Researcher: The surface this binder covers on phosphoribosylglycinamide formyltransferase is made mostly of loops, with some strand and helix residues among them.

The target sequence is: MRVVCLISGGGSNLQALLDWQSKGLLGDAKIVGVISNNAGVYGLERAKNANISTSVLSHHDYPDRLQFDRKLIELIDYYRPDLVVLAGFMRVLTSEFVSYYANRLINVHPSLLPKHKGLHTHRRAIEAGDTTSGATVHWVTEELDSGNIIRQVEVPIQTDDSEDSLQRRVLEAEHTLYPSVIRDLSLGLISC

The starting 63-residue minibinder is: MRFRLDGDGEVGDAEAERMAVVFLSQYEEAHSDDGYEPDEEEERDVELFDAVFRRLEAAEARR

This is the structural model for those sequences.
Amino acid sequence: MRVVCLISGGGSNLQALLDWQSKGLLGDAKIVGVISNNAGVYGLERAKNANISTSVLSHHDYPDRLQFDRKLIELIDYYRPDLVVLAGFMRVLTSEFVSYYANRLINVHPSLLPKHKGLHTHRRAIEAGDTTSGATVHWVTEELDSGNIIRQVEVPIQTDDSEDSLQRRVLEAEHTLYPSVIRDLSLGLISC
Amino acid sequence: MRFRLDGDGEVGDAEAERMAVVFLSQYEEAHSDDGYEPDEEEERDVELFDAVFRRLEAAEARR
């Protein structure tokens, strides 16, 4: 299963995937390309250090999102991916992009979807008085639907948590959840 | 409710919600790492989509 990862920055989830791949823990998945919309970001260095091909496609070179996304599709398809993975990609995805990668595009969200969909997810969970948070891996489709949830992990909210301490705990859980989903997709263990 | 994005045309509420959830997921992850510095366009998009969610939540609460 050929995987392309999309990043904009430091790529901590990308590093978790690379770590599992280096240990032979991604099943039949292979990261074959990493694409960033920003040059000189640490996530590109992570990929290079793991001998993964990298590309940069600057959104500043295009007049609108649709023209950027069309070029992004061409660049992603150069790698011939079976799966496209969002791993900190700070671009608004058009319907054309999402439809083109139907059933091949995944995202991780730092909550137990459908809860806390908006910004400041961890602050909102604490302020709501929740005792449990988590992360969700889901298929990216034109519309959000609960049927698109692939896997969730629960993370406890401690009474002394700050927004930052909860964020770090959830992110640590993502670093296991995301690679495990990609592994299991590659092995045919997740039905679509 | 309709939302205008760059690249022509308006999007419906359900598509706008998907765009906002996916983008804000990426924002949360990007800010968990020291190497990320968003540009002005990305910061405007964050504020736009946060406002989108607040409006959608208010509308759902009234139904």

How do they meet?

Modeller: All the structures and binding effects here are computed, not measured. The binder's first helix makes most of the contacts, reaching target N107 and H109 and the loops around M90, K117 and E143. Its second helix adds contacts with target R65, V92 and K117 to L119. Each design mutates the working design, meaning the best so far.

Researcher: Is F53I, in the second helix, neutral for binding?

Modeller: No, it is predicted to be highly beneficial, and becomes the working design. Both side chains rest against target K117 and G118, while binder D50 gains a hydrogen bond to the target's L119 backbone. Compact isoleucine may seat against this loop better than an aromatic ring.

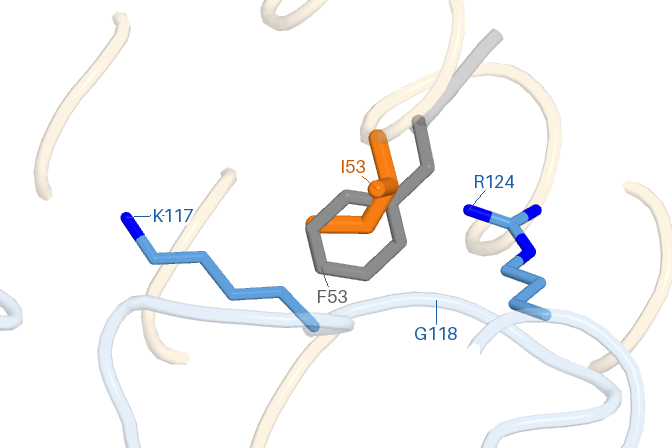
F53I beside target K117, G118 and R124, with the old side chain gray, the new one orange and target residues blue. Only one of the repeated predictions is pictured each time, with dashes for its possible hydrogen bonds; the text follows the consensus of the predictions, so the two can differ.

Researcher: What do V22N, S25I and E41D together do to target engagement?

Modeller: Predicted engagement is far weaker, so they are dropped. In the first helix, V22 touches target V140, and S25 hydrogen-bonds to target N107 and H109; in the second, E41 pairs with target R91. The variant cannot be placed reliably, so its contacts are unknown. Reversing the polarity at positions 22 and 25 is a plausible cause.

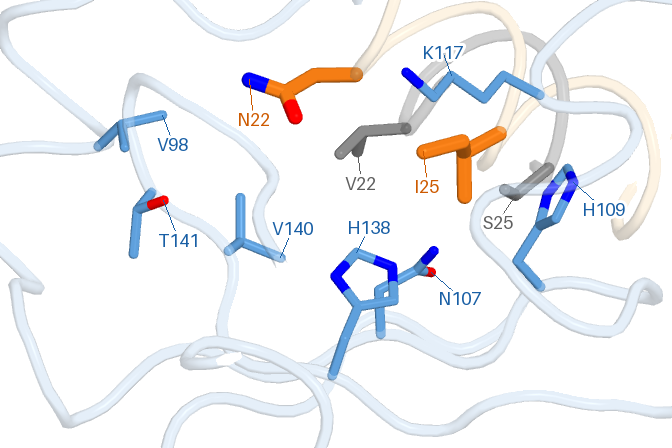
S25I and V22N near target N107, H109 and V140.

Researcher: Would a design with V22S and F23W, both in the first helix, lose grip?

Modeller: Yes, its modelled grip loosens greatly, and neither is kept. Serine gives up target V140 and only grazes N107. Tryptophan retains phenylalanine's contacts with target M90, R91 and V92, adding a hydrogen bond to the M90 backbone. A polar residue at 22 is again suspect, though the larger ring could share the blame.

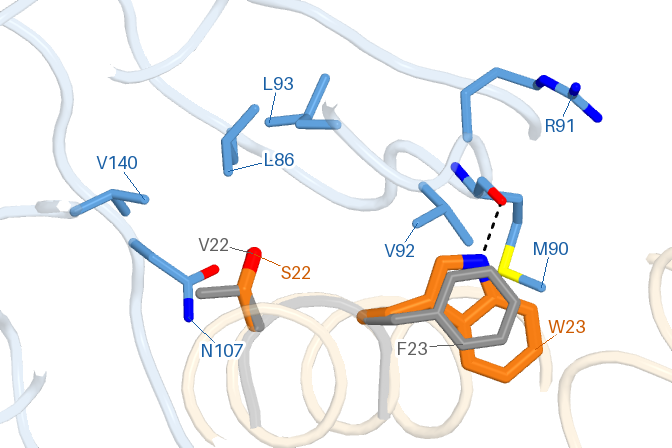
F23W and V22S with target M90, R91, V92, N107 and V140.

Researcher: Would D6E beat the working design?

Modeller: Probably not; they are predicted to be about even, so D6 stays. Either residue in this binder loop makes a backbone hydrogen bond with target R65, which may be why side-chain length matters little.

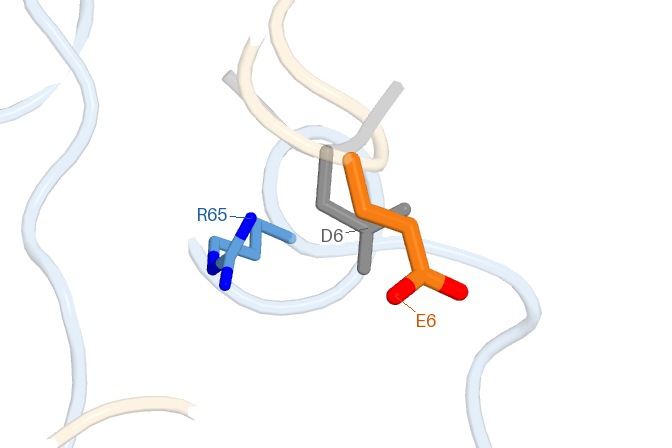
D6E beside target R65.

Researcher: Should I prioritize Y36K with E41Q?

Modeller: There is no particular reason to; expected binding is about unchanged, and neither carries forward. In a binder loop, Y36 touches target S8, G9 and M90 and hydrogen-bonds to N38, whereas lysine only leans on N38. Binder Q41 loses the salt bridge to target R91. Those contacts seem dispensable, unless a new bond from binder Q26 to the target's A87 backbone compensates.

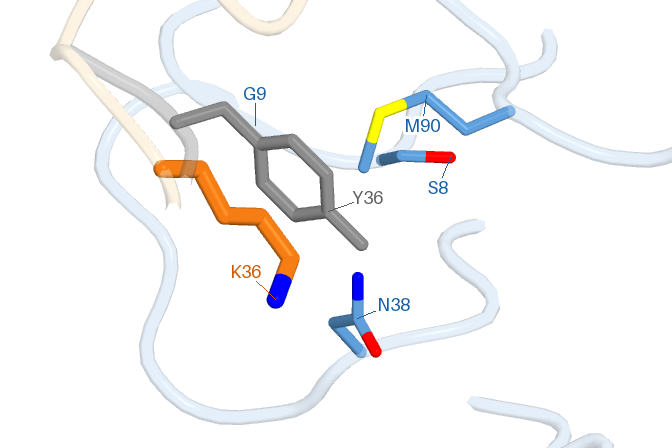
Y36K near target S8, G9, N38 and M90.

Researcher: Is R18V, in the first helix, a neutral mutation?

Modeller: Yes, roughly neutral in the predictions, so R18 remains. Arginine hydrogen-bonds to the backbones of target L93, T141 and E142 and lies against V98. Valine keeps only contact with target E143 and L144. Arginine's network may be worth less than it looks, since polar groups must shed water to form it.

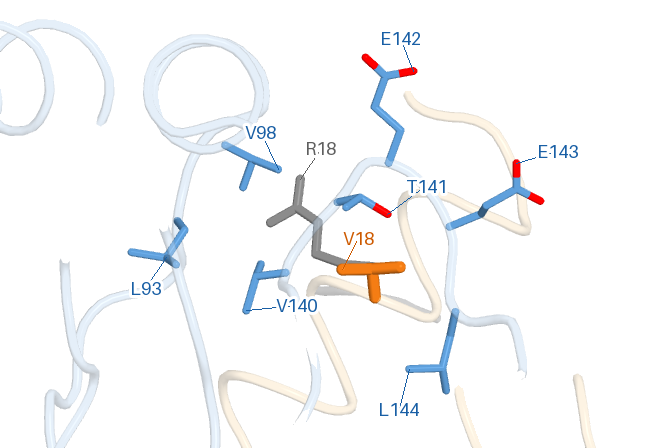
R18V with target L93, V98 and V140 to L144.

Researcher: What consequence do you predict for R18Y?

Modeller: Probably weaker engagement in the model, so R18 stays again. Tyrosine still touches target V98 and T141 to E143, without arginine's hydrogen bonds. Valine loses those bonds harmlessly, so an awkward fit of the rigid ring is the likelier cause.

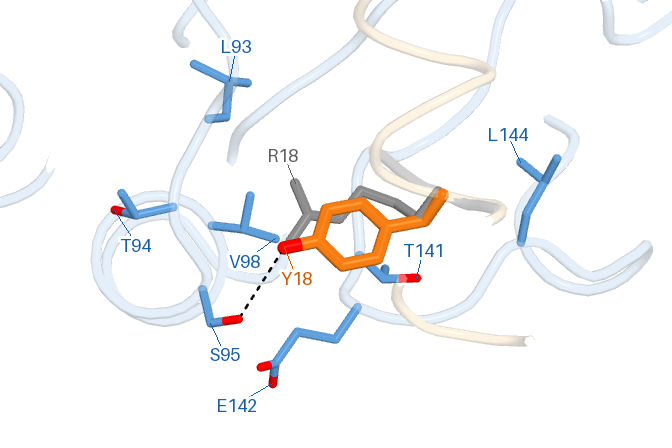
R18Y among target L93, V98, T141 and E142.

Researcher: Would the binder lose grip with F23Q?

Modeller: Yes, its grip is predicted to loosen, and F23 is retained. Phenylalanine spans target M90, R91 and V92. Glutamine rests only against V92 and hydrogen-bonds to the M90 backbone. That bond apparently cannot replace a broad nonpolar face on this loop.

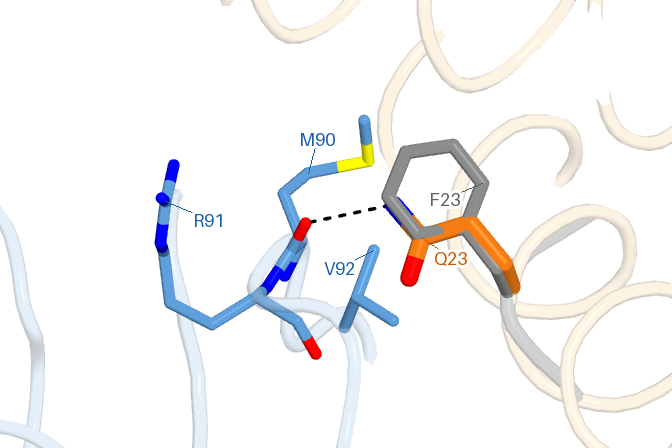
F23Q beside target M90, R91 and V92.

Researcher: Would F23Y, Y27V and D33M, all in the first helix, outdo the working design?

Modeller: Probably not; computed binding falls short, and they are set aside. Y23 keeps the old ring's contacts, V27 holds target M90 but loses L119, and M33 only brushes target S12, which aspartate rests against. The shorter reach at 27 or the added hydroxyl at 23 could be costly, but the effects cannot be separated.

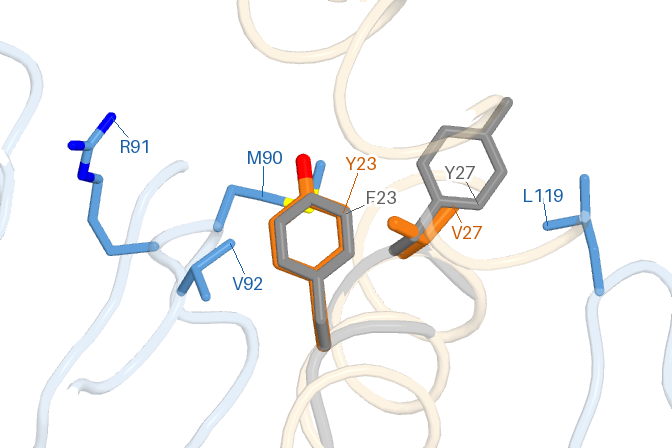
F23Y and Y27V with target M90, R91, V92 and L119.

Researcher: Does D33S with E42N deserve priority?

Modeller: Not especially; predicted binding is much the same, so the working design stands. S33 lets go of target S12, while N42, in the second helix, touches target M90 as glutamate does. Neither negative charge appears essential.

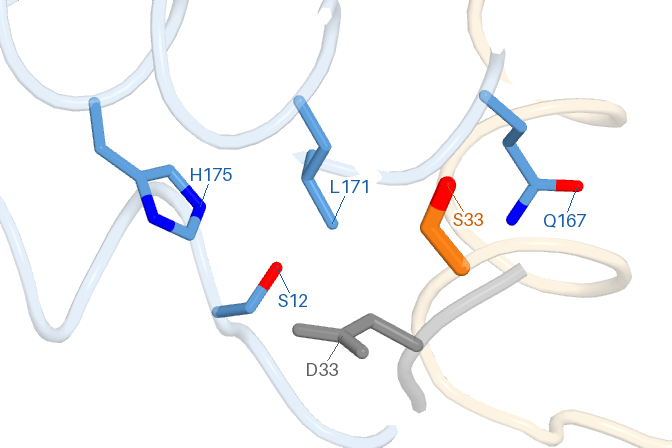
D33S near target S12, Q167 and L171.

Researcher: Is the combination of L24I, S32I and L48Q neutral?

Modeller: No, it is predicted to be beneficial, and all three join the working design. In the first helix, I24 keeps target G118 but loses L119, and I32 makes a backbone hydrogen bond with target Q167, which serine scarcely reaches. Binder D33 also gains a bond to Q167. Position 48, in the second helix, has no lasting target contact either way. Better seating of the first helix's end may help, but no single mutation can take the credit.

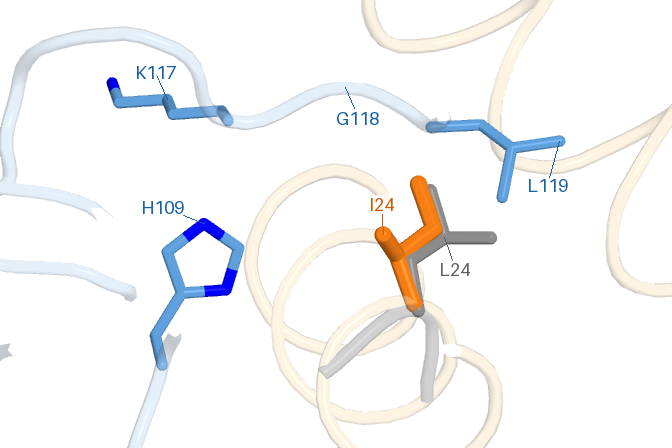
L24I with target H109, K117, G118 and L119.

Researcher: How would I53N affect engagement?

Modeller: Expect much weaker engagement, so I53 stays. Asparagine keeps target G118 but loses K117, and binder E17 and R18 shed some contacts with the target's E142 to L144 stretch. The nonpolar stem of target K117 probably suits a hydrophobic neighbour better than an amide.

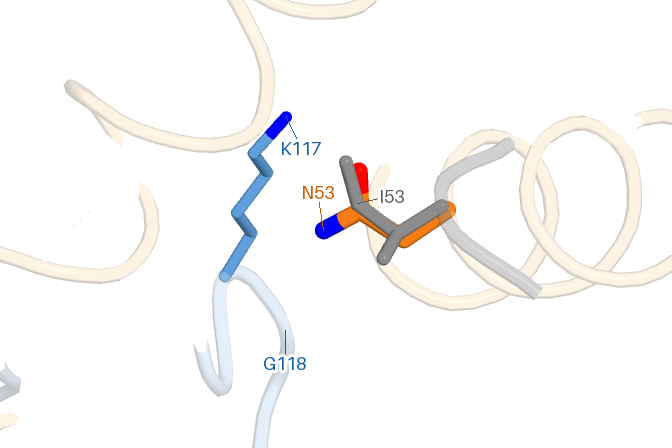
I53N beside target K117 and G118.

Researcher: Would D8L with D33N loosen the grip?

Modeller: No, the modelled grip tightens, and both carry forward. On a binder strand, D8 hardly reaches target T94, whereas leucine lies against target R65. Binder N33 preserves the hydrogen bond to target Q167 and the contact with L171, while removing a negative charge near target E174. The added packing, reduced repulsion or both could account for the gain.

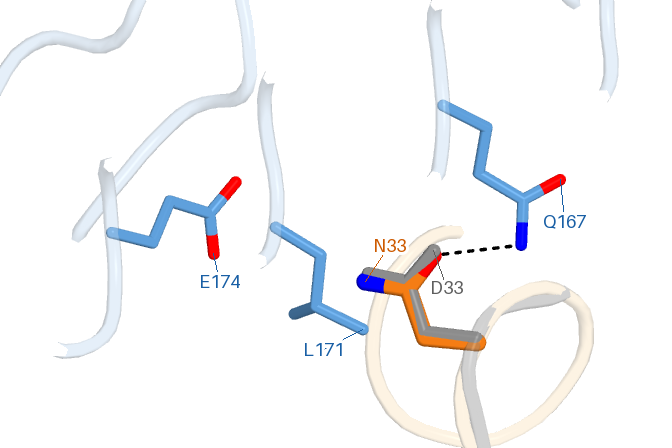
D33N with target Q167, L171 and E174.

Researcher: If D39N were built, would it beat the working design?

Modeller: Probably not; the predictions put them level, so D39 remains. This binder loop residue only skims target H59 and H60, and asparagine makes no consistent contact, so there seems little to lose.

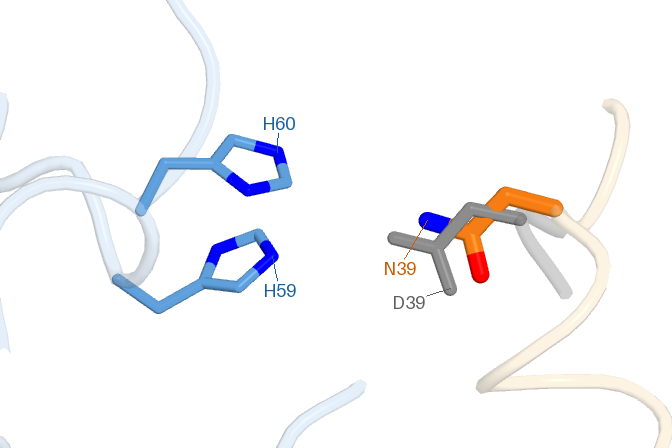
D39N near target H59 and H60.

Researcher: Should I prioritize a design with V21Q, A30V and I53Y?

Modeller: No, predicted binding falls, and none is kept. In the first helix, V21 nestles among target H109, L113, K117 and L144, while glutamine keeps only L113 and L144. Binder V30 still meets target G88 and M90, and binder Y53 still meets target K117 and G118. Polarity at 21 and a ring back at 53 are both plausible costs.

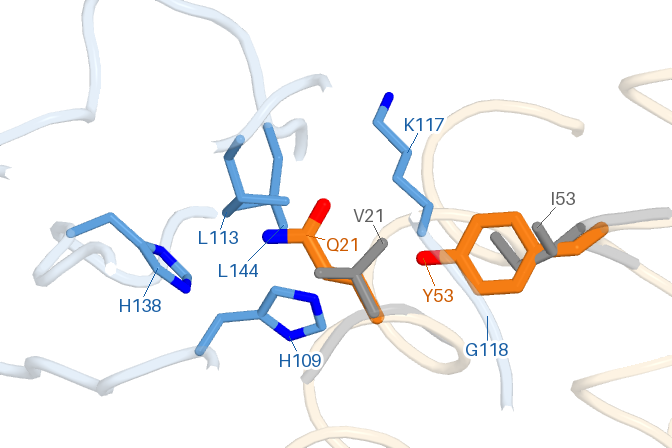
V21Q and I53Y with target H109, L113, K117, G118 and L144.

Researcher: Which design is best overall?

Modeller: The one carrying D8L, L24I, S32I, D33N, L48Q and F53I. It is predicted to bind far better than the start, with a confidently modelled interface.

Its sequence is: MRFRLDGLGEVGDAEAERMAVVFISQYEEAHINDGYEPDEEEERDVEQFDAVIRRLEAAEARR

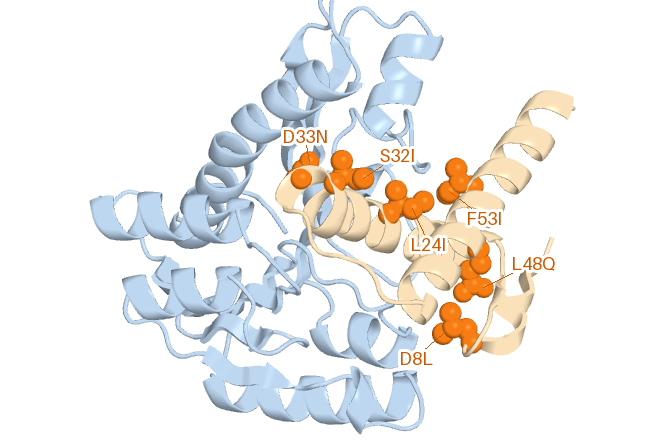
The final complex, with the target pale blue, the binder pale orange and side chains that differ from the start as orange spheres.

Researcher: What does this target want from a binder?

Modeller: The predictions favor well-fitted nonpolar side chains against its loops. The clearest cases are isoleucine at binder position 53, against target K117 and G118, and phenylalanine at 23, across target M90 to V92. Combined mutations suggest, less firmly, keeping valines at binder 21 and 22, tyrosine at 27, and a small hydrogen-bonding serine at 25 for target N107 and H109. Binder Q26, E28 and E29 also supply hydrogen bonds, though no mutation tests them.

The predictions also favor binder I24, I32 and Q48 as a group, and leucine at 8 together with a neutral amide at 33, near target E174. Binder positions 6, 36, 39, 41 and 42 tolerate some change. What the predictions discourage is an amide at 23 or 53, an aromatic ring at 53, tyrosine at 18, and probably polar side chains at 21 and 22.